# Reading a nanobody interface on an ANTAR domain-containing protein

The target is an ANTAR domain-containing protein from Nocardioides.

Target sequence: MAIINEKSAADLETVNTQLQRALDSRVVLEQAKGIVANAGEVNVRDAFVLLRHYARDHGRKLTDVAAEVVSRDLRSTTVLEHARARLS

Starting nanobody, the first running best (both chains are numbered sequentially): QVQLVESGGGSVQAGGSLRLSCAASGRTGGVEVMAWFRQAPGKERENVAVIFRSGILTYYAESVKGRFTISRDNAKNTVYLQMNSLKPEDTAVYYCAAEDIDPLRNRPEDDFDYWGQGTQVTVSS

In silico complex, binder last:
Amino acid sequence: MAIINEKSAADLETVNTQLQRALDSRVVLEQAKGIVANAGEVNVRDAFVLLRHYARDHGRKLTDVAAEVVSRDLRSTTVLEHARARLS
Amino acid sequence: QVQLVESGGGSVQAGGSLRLSCAASGRTGGVEVMAWFRQAPGKERENVAVIFRSGILTYYAESVKGRFTISRDNAKNTVYLQMNSLKPEDTAVYYCAAEDIDPLRNRPEDDFDYWGQGTQVTVSS
């Protein structure tokens, strides 16, 4: 009983942690979309596509790129300029 | 869910002009980006021009800058490529493509969800 109860509690904690990380990642993505949209004077839908293209072309997770935009480790102007460079 | 039909291709002499059209039909409300690609014989397909839904953000391959203009009529769900000062190197099949903004379509390899059948452009010396 104790071993089964400990496993069930660990499973629930694991699921809760995964859900919280997914929610946090969505908030960060919405923040990054807002930053890029404002910098590029475009709507958030276009900004999402710009972020998605940057992430794909650099082989990176979209949520990691978004986090770097929010932290300013990646400038929003770099994301905007990347769209121009995609066609060079 | 979205069909793309290109038109306007044909044969022209070097220095001439052509205007391509791409009509989108179906469930187009999620289509945020439209683009033109081309593929010459024996070469990989390359992106030529991109336009976002607002029509303000446009991007061009360096080889066509100043000669080609992409534009969009959202009321008609149609994208255009005005091709001026054509060169024999522009000879290719030109494809229209569209990207849906569905947040669940995060595929690492594909930018564009829908493709047209292509239209041939041939530029003679």

All structures and binding outcomes described here are computed predictions, not laboratory measurements.

## CDR3 beside R56

The first candidate carries D110E. D110 sits in the binder's CDR3, where its backbone hydrogen-bonds to target R56. The D110E variant shows better predicted binding and becomes the running best. E110 keeps that backbone bond, while the neighboring R107 loses its own backbone bond to R56. The edit keeps the negative charge and lengthens the side chain, but the contacts don't explain the gain.

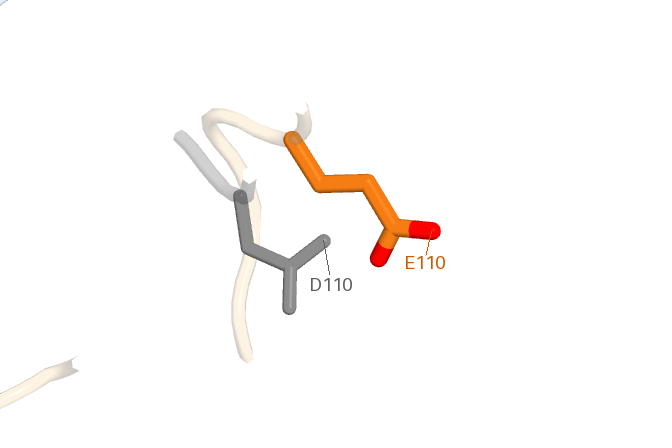
D110E in close-up, with the old side chain gray and the new one orange; target residues would be blue, but none is close enough to be drawn. Dashes in these pictures mark polar contacts in a single prediction; the text follows the consensus of the predictions, so the two can differ.

## CDR2 across the target's helices

The next candidate combines S54Y/Y59R/D102N/R107K. In CDR2, S54 hydrogen-bonds to target D46, and Y59 packs against A83, R84 and L87. In CDR3, D102 lies near R52 and R107 near R56, both with slight contact. With these four edits, predicted binding weakens greatly, so the running best stays as it was. The model no longer settles on a reliable placement, so no new contacts can be read. One plausible factor is R59, which brings a positive charge toward R84, but the edits can't be separated.

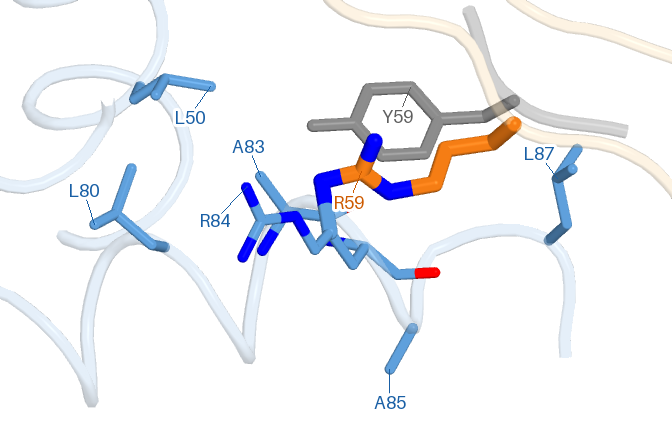
Y59R in close-up, with target residues L50, L80, A83, R84, A85 and L87.

F52Y/I56V/L57F/Y59V rewrites much of CDR2. F52 packs on target D46, V49 and L50; I56 only skims E41 and V42; L57 packs on V42 and L50; Y59 covers A83, R84 and L87. It seems that this set, placed in the running best, is favorable to predicted binding, and all four edits are carried forward. Y52 keeps the old packing, adds H53, and hydrogen-bonds to H53 and R86. V56 now packs on V42, F57 extends to L80, A83 and R84, and V59 keeps R84 and L87 but gives up A83. Tyrosine's added hydroxyl probably helps at this partly polar site, though the gain belongs to the set.

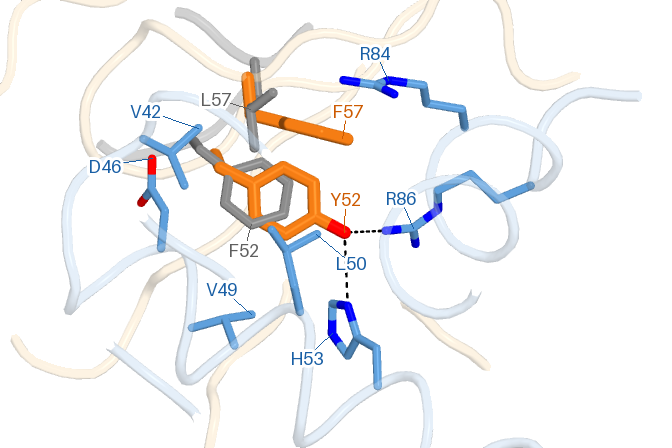
F52Y and L57F in close-up, with target residues V42, D46, V49, L50, H53, R84 and R86.

## CDR3 and its surroundings

P103A changes a CDR3 residue that has no lasting contact with the target. The predicted verdict on this variant is detrimental, and P103 stays. A103 makes no lasting contact either, so the contacts don't explain the loss. Proline restricts the backbone more than alanine does, so a change in loop shape is one possible reason.

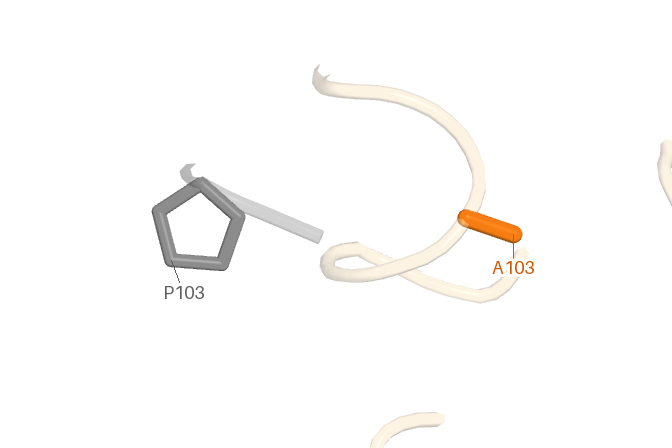
P103A in close-up, with the old binder laid onto the new pose and no target residue close enough to be drawn.

V33R/R53S/E99Q/D111S spans all three loops. V33 lies near target V49, H53 and R86. R53 packs on R45 despite their matching charges, and its backbone bonds to D46. E99 packs on and hydrogen-bonds to H53 and forms a salt bridge with R56, which D111 also pairs with. Predicted engagement of the target by this variant wanes sharply, and none of the edits is kept. R33 packs on H53, and S53 gains a side-chain hydrogen bond to D46 beside the backbone one. But Q99 merely brushes H53, and S111 touches nothing consistently. Losing two acids that face R56 may outweigh the new contacts, although the combination hides each edit's share.

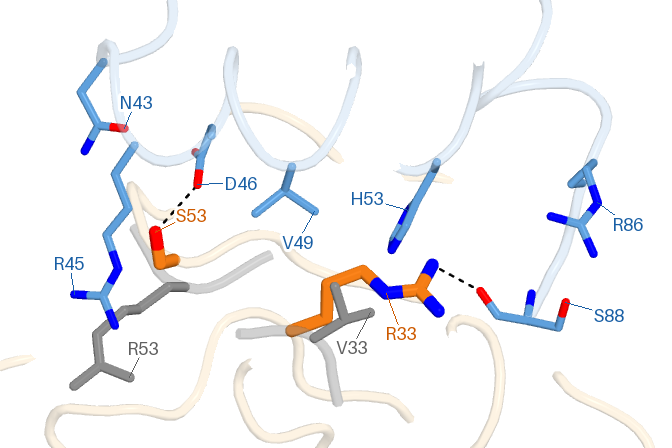
R53S and V33R in close-up, with target residues N43, R45, D46, V49, H53, R86 and S88.

F57Y/D102L/R105V/D111T comes next. F57 packs on target V42, L50, L80, A83 and R84. D102 and R105 both sit near R52 with little contact, and D111 pairs with R56. The modelled effect is strongly unfavorable for binding, so the running best is unchanged. Y57 gives up A83 but gains side-chain hydrogen bonds to R84 and to the backbone of L80. L102 stays near R52, V105 has no lasting contact, and T111 packs on R86 without the salt bridge to R56. Removing two negative charges near arginines is a likely contributor, but no single edit can be blamed.

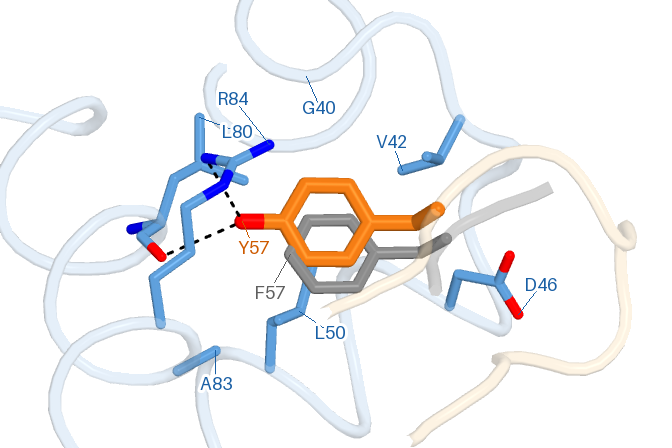
F57Y in close-up, with target residues G40, V42, D46, L50, L80, A83 and R84.

R105N tests one of those positions alone; R105 has only a light contact with target R52. The R105N variant shows poorer predicted binding, and R105 is retained. N105 has no stable contact, and binder Y52 stops packing on H53. Since R105 and R52 carry the same charge, the lost contact doesn't readily explain the decline.

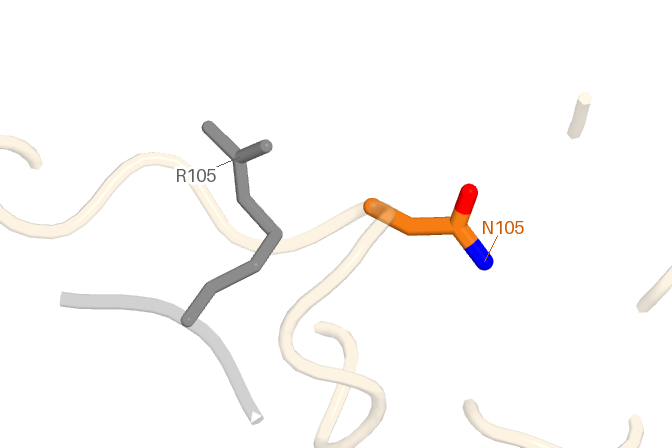
R105N in close-up, with the old binder laid onto the new pose and no target residue close enough to be drawn.

## Around H53 and R56

Y52R replaces a CDR2 residue that packs on target D46, V49, L50 and H53 and hydrogen-bonds to H53 and R86. With Y52R, predicted binding weakens greatly, and Y52 remains. The predicted placement becomes unreliable, leaving no contacts to compare. A likely reason is that arginine puts a positive charge near R86 where an aromatic ring had packed.

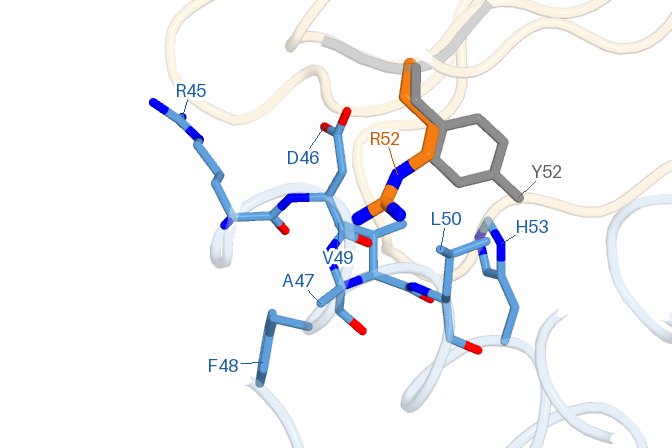
Y52R in close-up, with the variant laid onto the earlier design's pose and target residues R45, D46, A47, F48, V49, L50 and H53.

F57L/E99D/R107M/F112Y changes one CDR2 and three CDR3 positions. F57 packs broadly from target V42 to R84, and E99 engages H53 and R56. R107 lies close to R56 and F112 close to R86, each with minor contact. It seems that this set, placed in the running best, is very unfavorable to predicted binding, and it is dropped. The binder's position can't be trusted, so the new side chains can't be assigned contacts. Aspartate keeps E99's charge on a shorter side chain, which may cost reach, but the set doesn't isolate that effect.

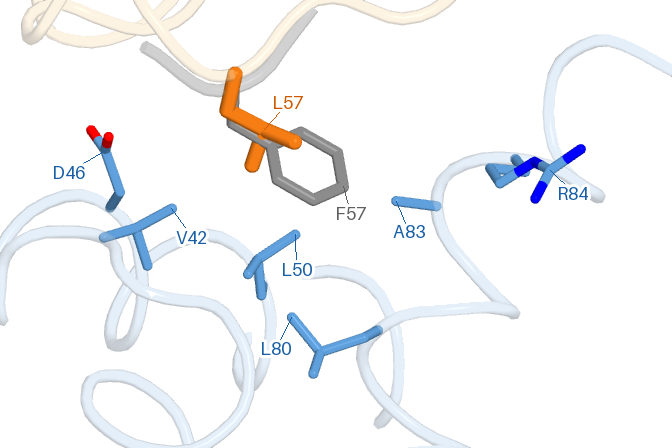
F57L in close-up, with target residues V42, D46, L50, L80, A83 and R84.

E99M examines position 99 alone. E99 packs on and hydrogen-bonds to target H53 and forms a salt bridge with R56. The predicted verdict is strongly detrimental, and E99 stays. No dependable pose emerges. Methionine has no charge to pair with R56, which probably accounts for much of the loss.

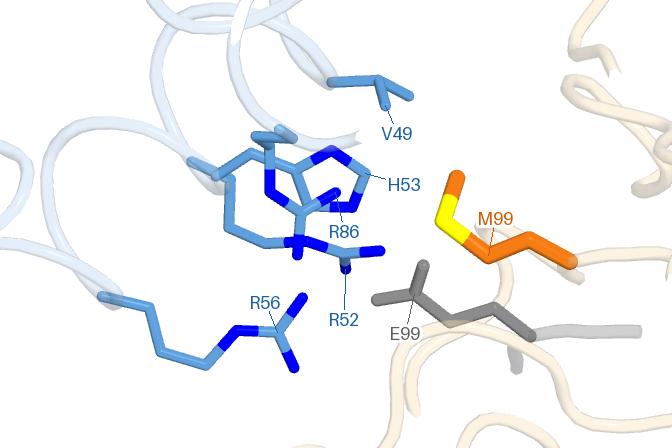
E99M in close-up, with target residues V49, R52, H53, R56 and R86.

Y52F/F57L/R107N returns two CDR2 positions to their starting residues and changes one in CDR3. Y52 has its packing and its hydrogen bonds to target H53 and R86, F57 has its wide packing surface, and R107 lies near R56. Predicted engagement of the target by this variant wanes, and the running best stands. F52 keeps D46, V49 and L50 but loses H53 and both hydrogen bonds. L57 packs only on V42 and L50, and N107 has no lasting contact. Losing tyrosine's hydroxyl is a plausible part of the decline, shared with the other edits.

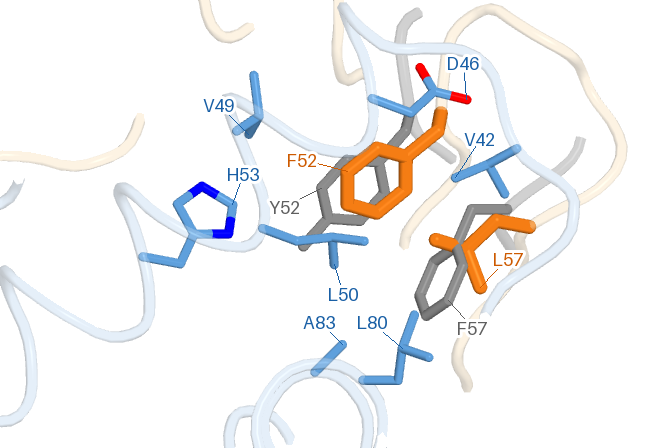
Y52F and F57L in close-up, with target residues V42, D46, V49, L50, H53, L80 and A83.

## CDR1 and CDR2 around N43, R45 and D46

E32Q/R53E/P108G joins edits in all three loops. E32 packs on target R45 and V49 and forms a salt bridge with R45. R53 packs on R45, like charge against like, while its backbone bonds to D46. P108 has no lasting contact. The modelled effect is favorable for binding, and all three edits are carried forward. Q32 keeps its packing and hydrogen-bonds to R45 and D46. E53 forms a salt bridge with R45, hydrogen-bonds to N43 and keeps the backbone bond to D46, whose negative charge is nearby. G108 still lacks lasting contact. Replacing repulsion at R45 with attraction is a likely benefit, though the edits came together.

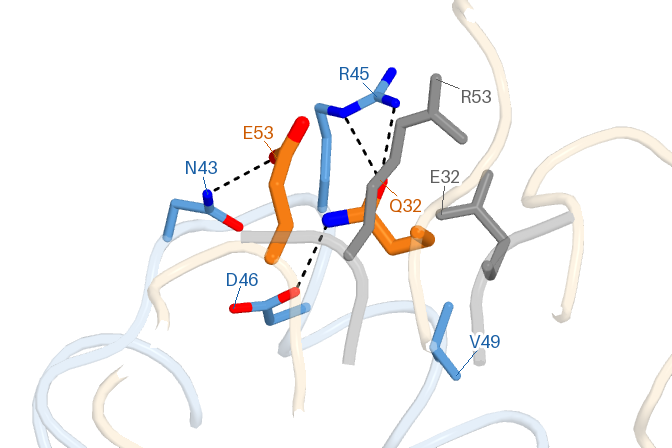
E32Q and R53E in close-up, with target residues N43, R45, D46 and V49.

G30S/Q32V/S54T/F57P follows. G30 lies near target R45, and Q32 packs there and on V49, with hydrogen bonds to R45 and D46. S54 packs on V42, its side chain hydrogen-bonds to N43 and D46, and its backbone also bonds to D46. F57 packs from V42 to R84. This variant shows better predicted binding, and the four edits join the running best. S30 remains near R45, V32 packs on R45, D46 and V49, and T54 preserves all of S54's contacts. P57 merely grazes V42. Valine's nonpolar side chain may suit V49, but the contacts don't show which edit brings the gain.

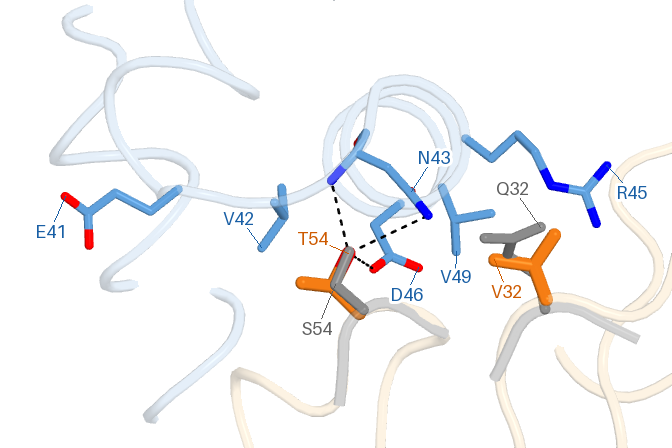
S54T and Q32V in close-up, with target residues E41, V42, N43, R45, D46 and V49.

V31L/V32F/V59I/G108L enlarges four side chains. V31's backbone bonds to target R45, V32 packs on R45, D46 and V49, V59 packs on R84 and L87, and G108 sits near R56. With these edits, predicted binding weakens greatly, and none is kept. The model gives no trustworthy placement. Crowding is a reasonable suspicion because every replacement is bulkier, but the responsible position is unknown.

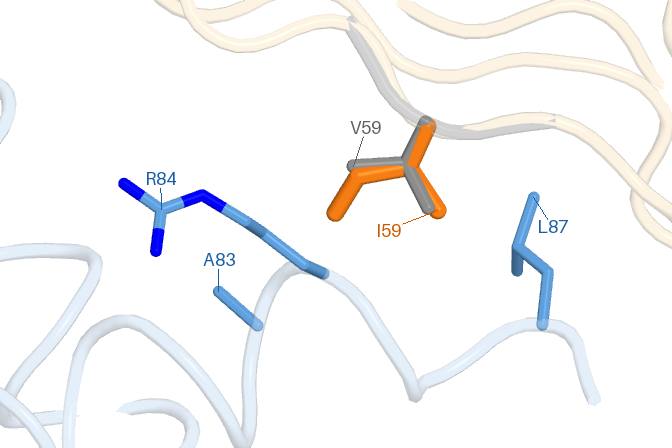
V59I in close-up, with the variant laid onto the earlier design's pose and target residues A83, R84 and L87.

T54K alters the CDR2 residue that packs on target V42 and hydrogen-bonds to N43 and D46. It seems that T54K, placed in the running best, is unfavorable to predicted binding, so T54 remains. K54 keeps only the backbone bond to D46, although G108 gains a backbone bond to R56. The long, charged lysine probably can't replace threonine's compact set of contacts.

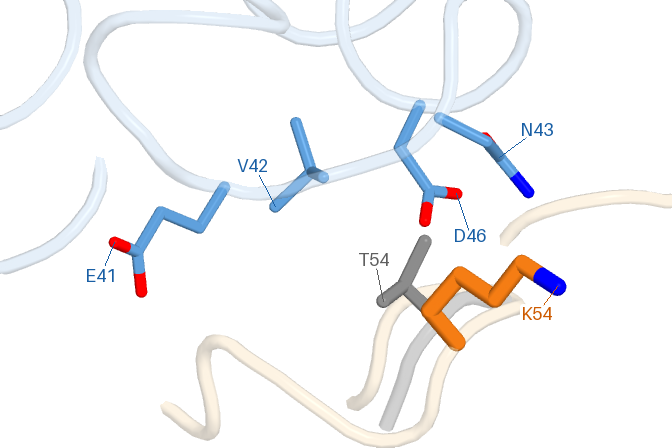
T54K in close-up, with target residues E41, V42, N43 and D46.

S30Y/E53Y/E99S/E110D touches every loop. S30 lies near target R45. E53 pairs with R45 and hydrogen-bonds to N43, E99 pairs with R52 and engages H53, and E110's backbone bonds to R56. The predicted verdict is strongly detrimental, and the set is discarded. No pose is reliable enough to interpret. Two acids that pair with arginines are gone, a likely but unseparated cause.

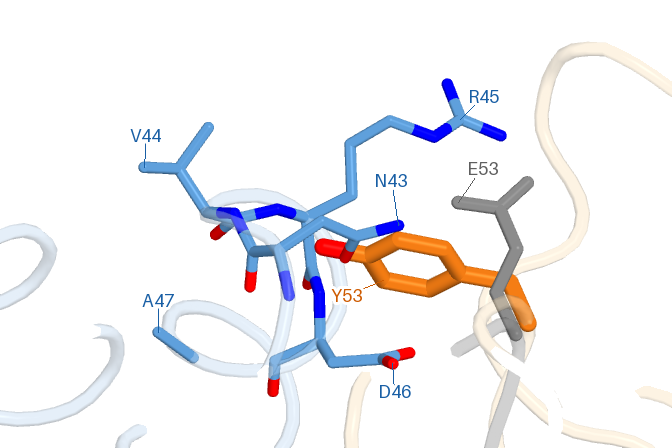
E53Y in close-up, with the variant laid onto the earlier design's pose and target residues N43, V44, R45, D46 and A47.

E53G removes the side chain that pairs with target R45 and hydrogen-bonds to N43. Predicted engagement of the target by this variant wanes, and E53 stays. G53 retains only the backbone bond to D46, and neighboring T54 loses its hydrogen bonds to N43 while packing against it. The missing negative charge opposite R45 probably matters.

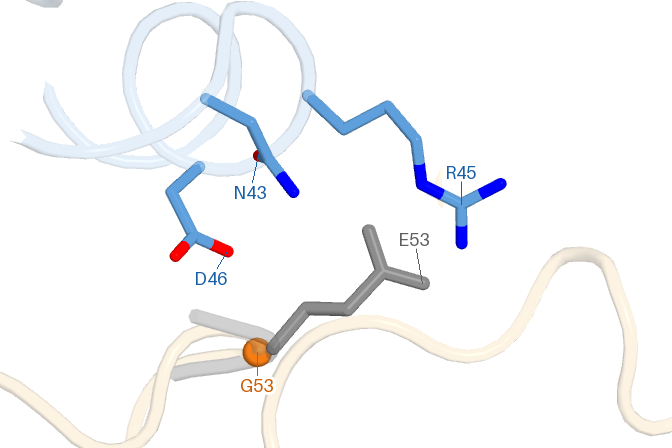
E53G in close-up, with target residues N43, R45 and D46.

S30G restores the starting glycine near target R45. The modelled effect is neutral for binding, and the running best keeps S30. G30 has the same slight contact with R45, so the serine hydroxyl appears to add little.

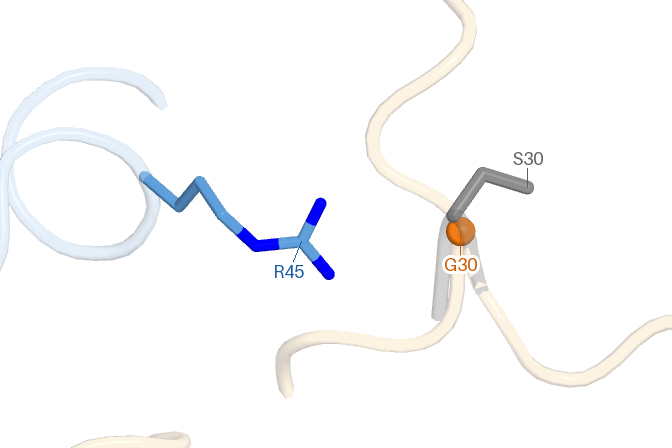
S30G in close-up, with target residue R45.

E53R reverses the charge at the position facing target R45 and N43. The variant shows far poorer predicted binding, and E53 is kept. R53 holds only the backbone bond to D46, and V31 loses its backbone bond to R45. Repulsion between R53 and R45 is the likely reason, and it fits a larger predicted loss than glycine's.

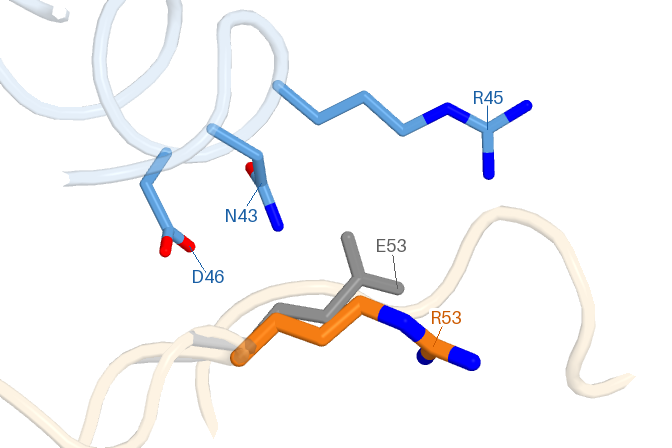
E53R in close-up, with target residues N43, R45 and D46.

## The assembled interface

The overall best is the running best that took in G30S/Q32V/S54T/F57P. Its predicted binding is far better than the starting design's.

Final nanobody sequence: QVQLVESGGGSVQAGGSLRLSCAASGRTGSVVVMAWFRQAPGKERENVAVIYETGVPTVYAESVKGRFTISRDNAKNTVYLQMNSLKPEDTAVYYCAAEDIDPLRNRGEEDFDYWGQGTQVTVSS

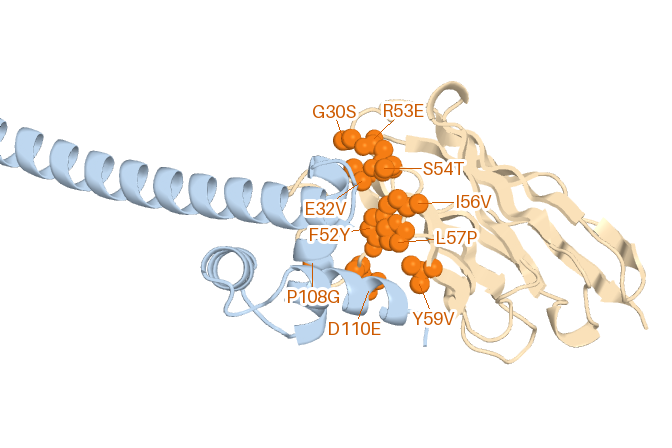
The whole final complex, with the target pale blue, the binder pale orange and the side chains that differ from the start shown as orange spheres.

## What this target wants from a binder

The target presents a positively charged surface with small nonpolar patches, and the predictions favor a binder that matches both. Acids belong opposite the arginines. E53 faces R45, and both glycine and arginine do worse there. E99 serves R52, R56 and H53, and methionine is a poor substitute. D111 pairs with R56 and R86, but it was replaced only within losing sets, so its own weight is uncertain.

Position 52 favors an aromatic residue that can also hydrogen-bond. Tyrosine fits, arginine fails, and phenylalanine did worse only alongside other edits. Position 54 favors a small polar residue such as threonine, which reaches V42, N43 and D46; lysine loses most of those contacts. Valine at 32 and 59 suits the nonpolar patches, though neither was tested alone.

Some positions are more open. Glycine and serine are equivalent at 30, and leucine, phenylalanine and proline at 57 all occur in designs that were once the running best. P103 and R105 are better left alone, even though their contacts don't show why.

Above all, the predictions advise against adding positive charge at 52 or 53, and against giving up the acid at 53 or 99. Larger side chains in place of the small ones at 31, 32, 59 and 108 call for caution, since they were tried only together.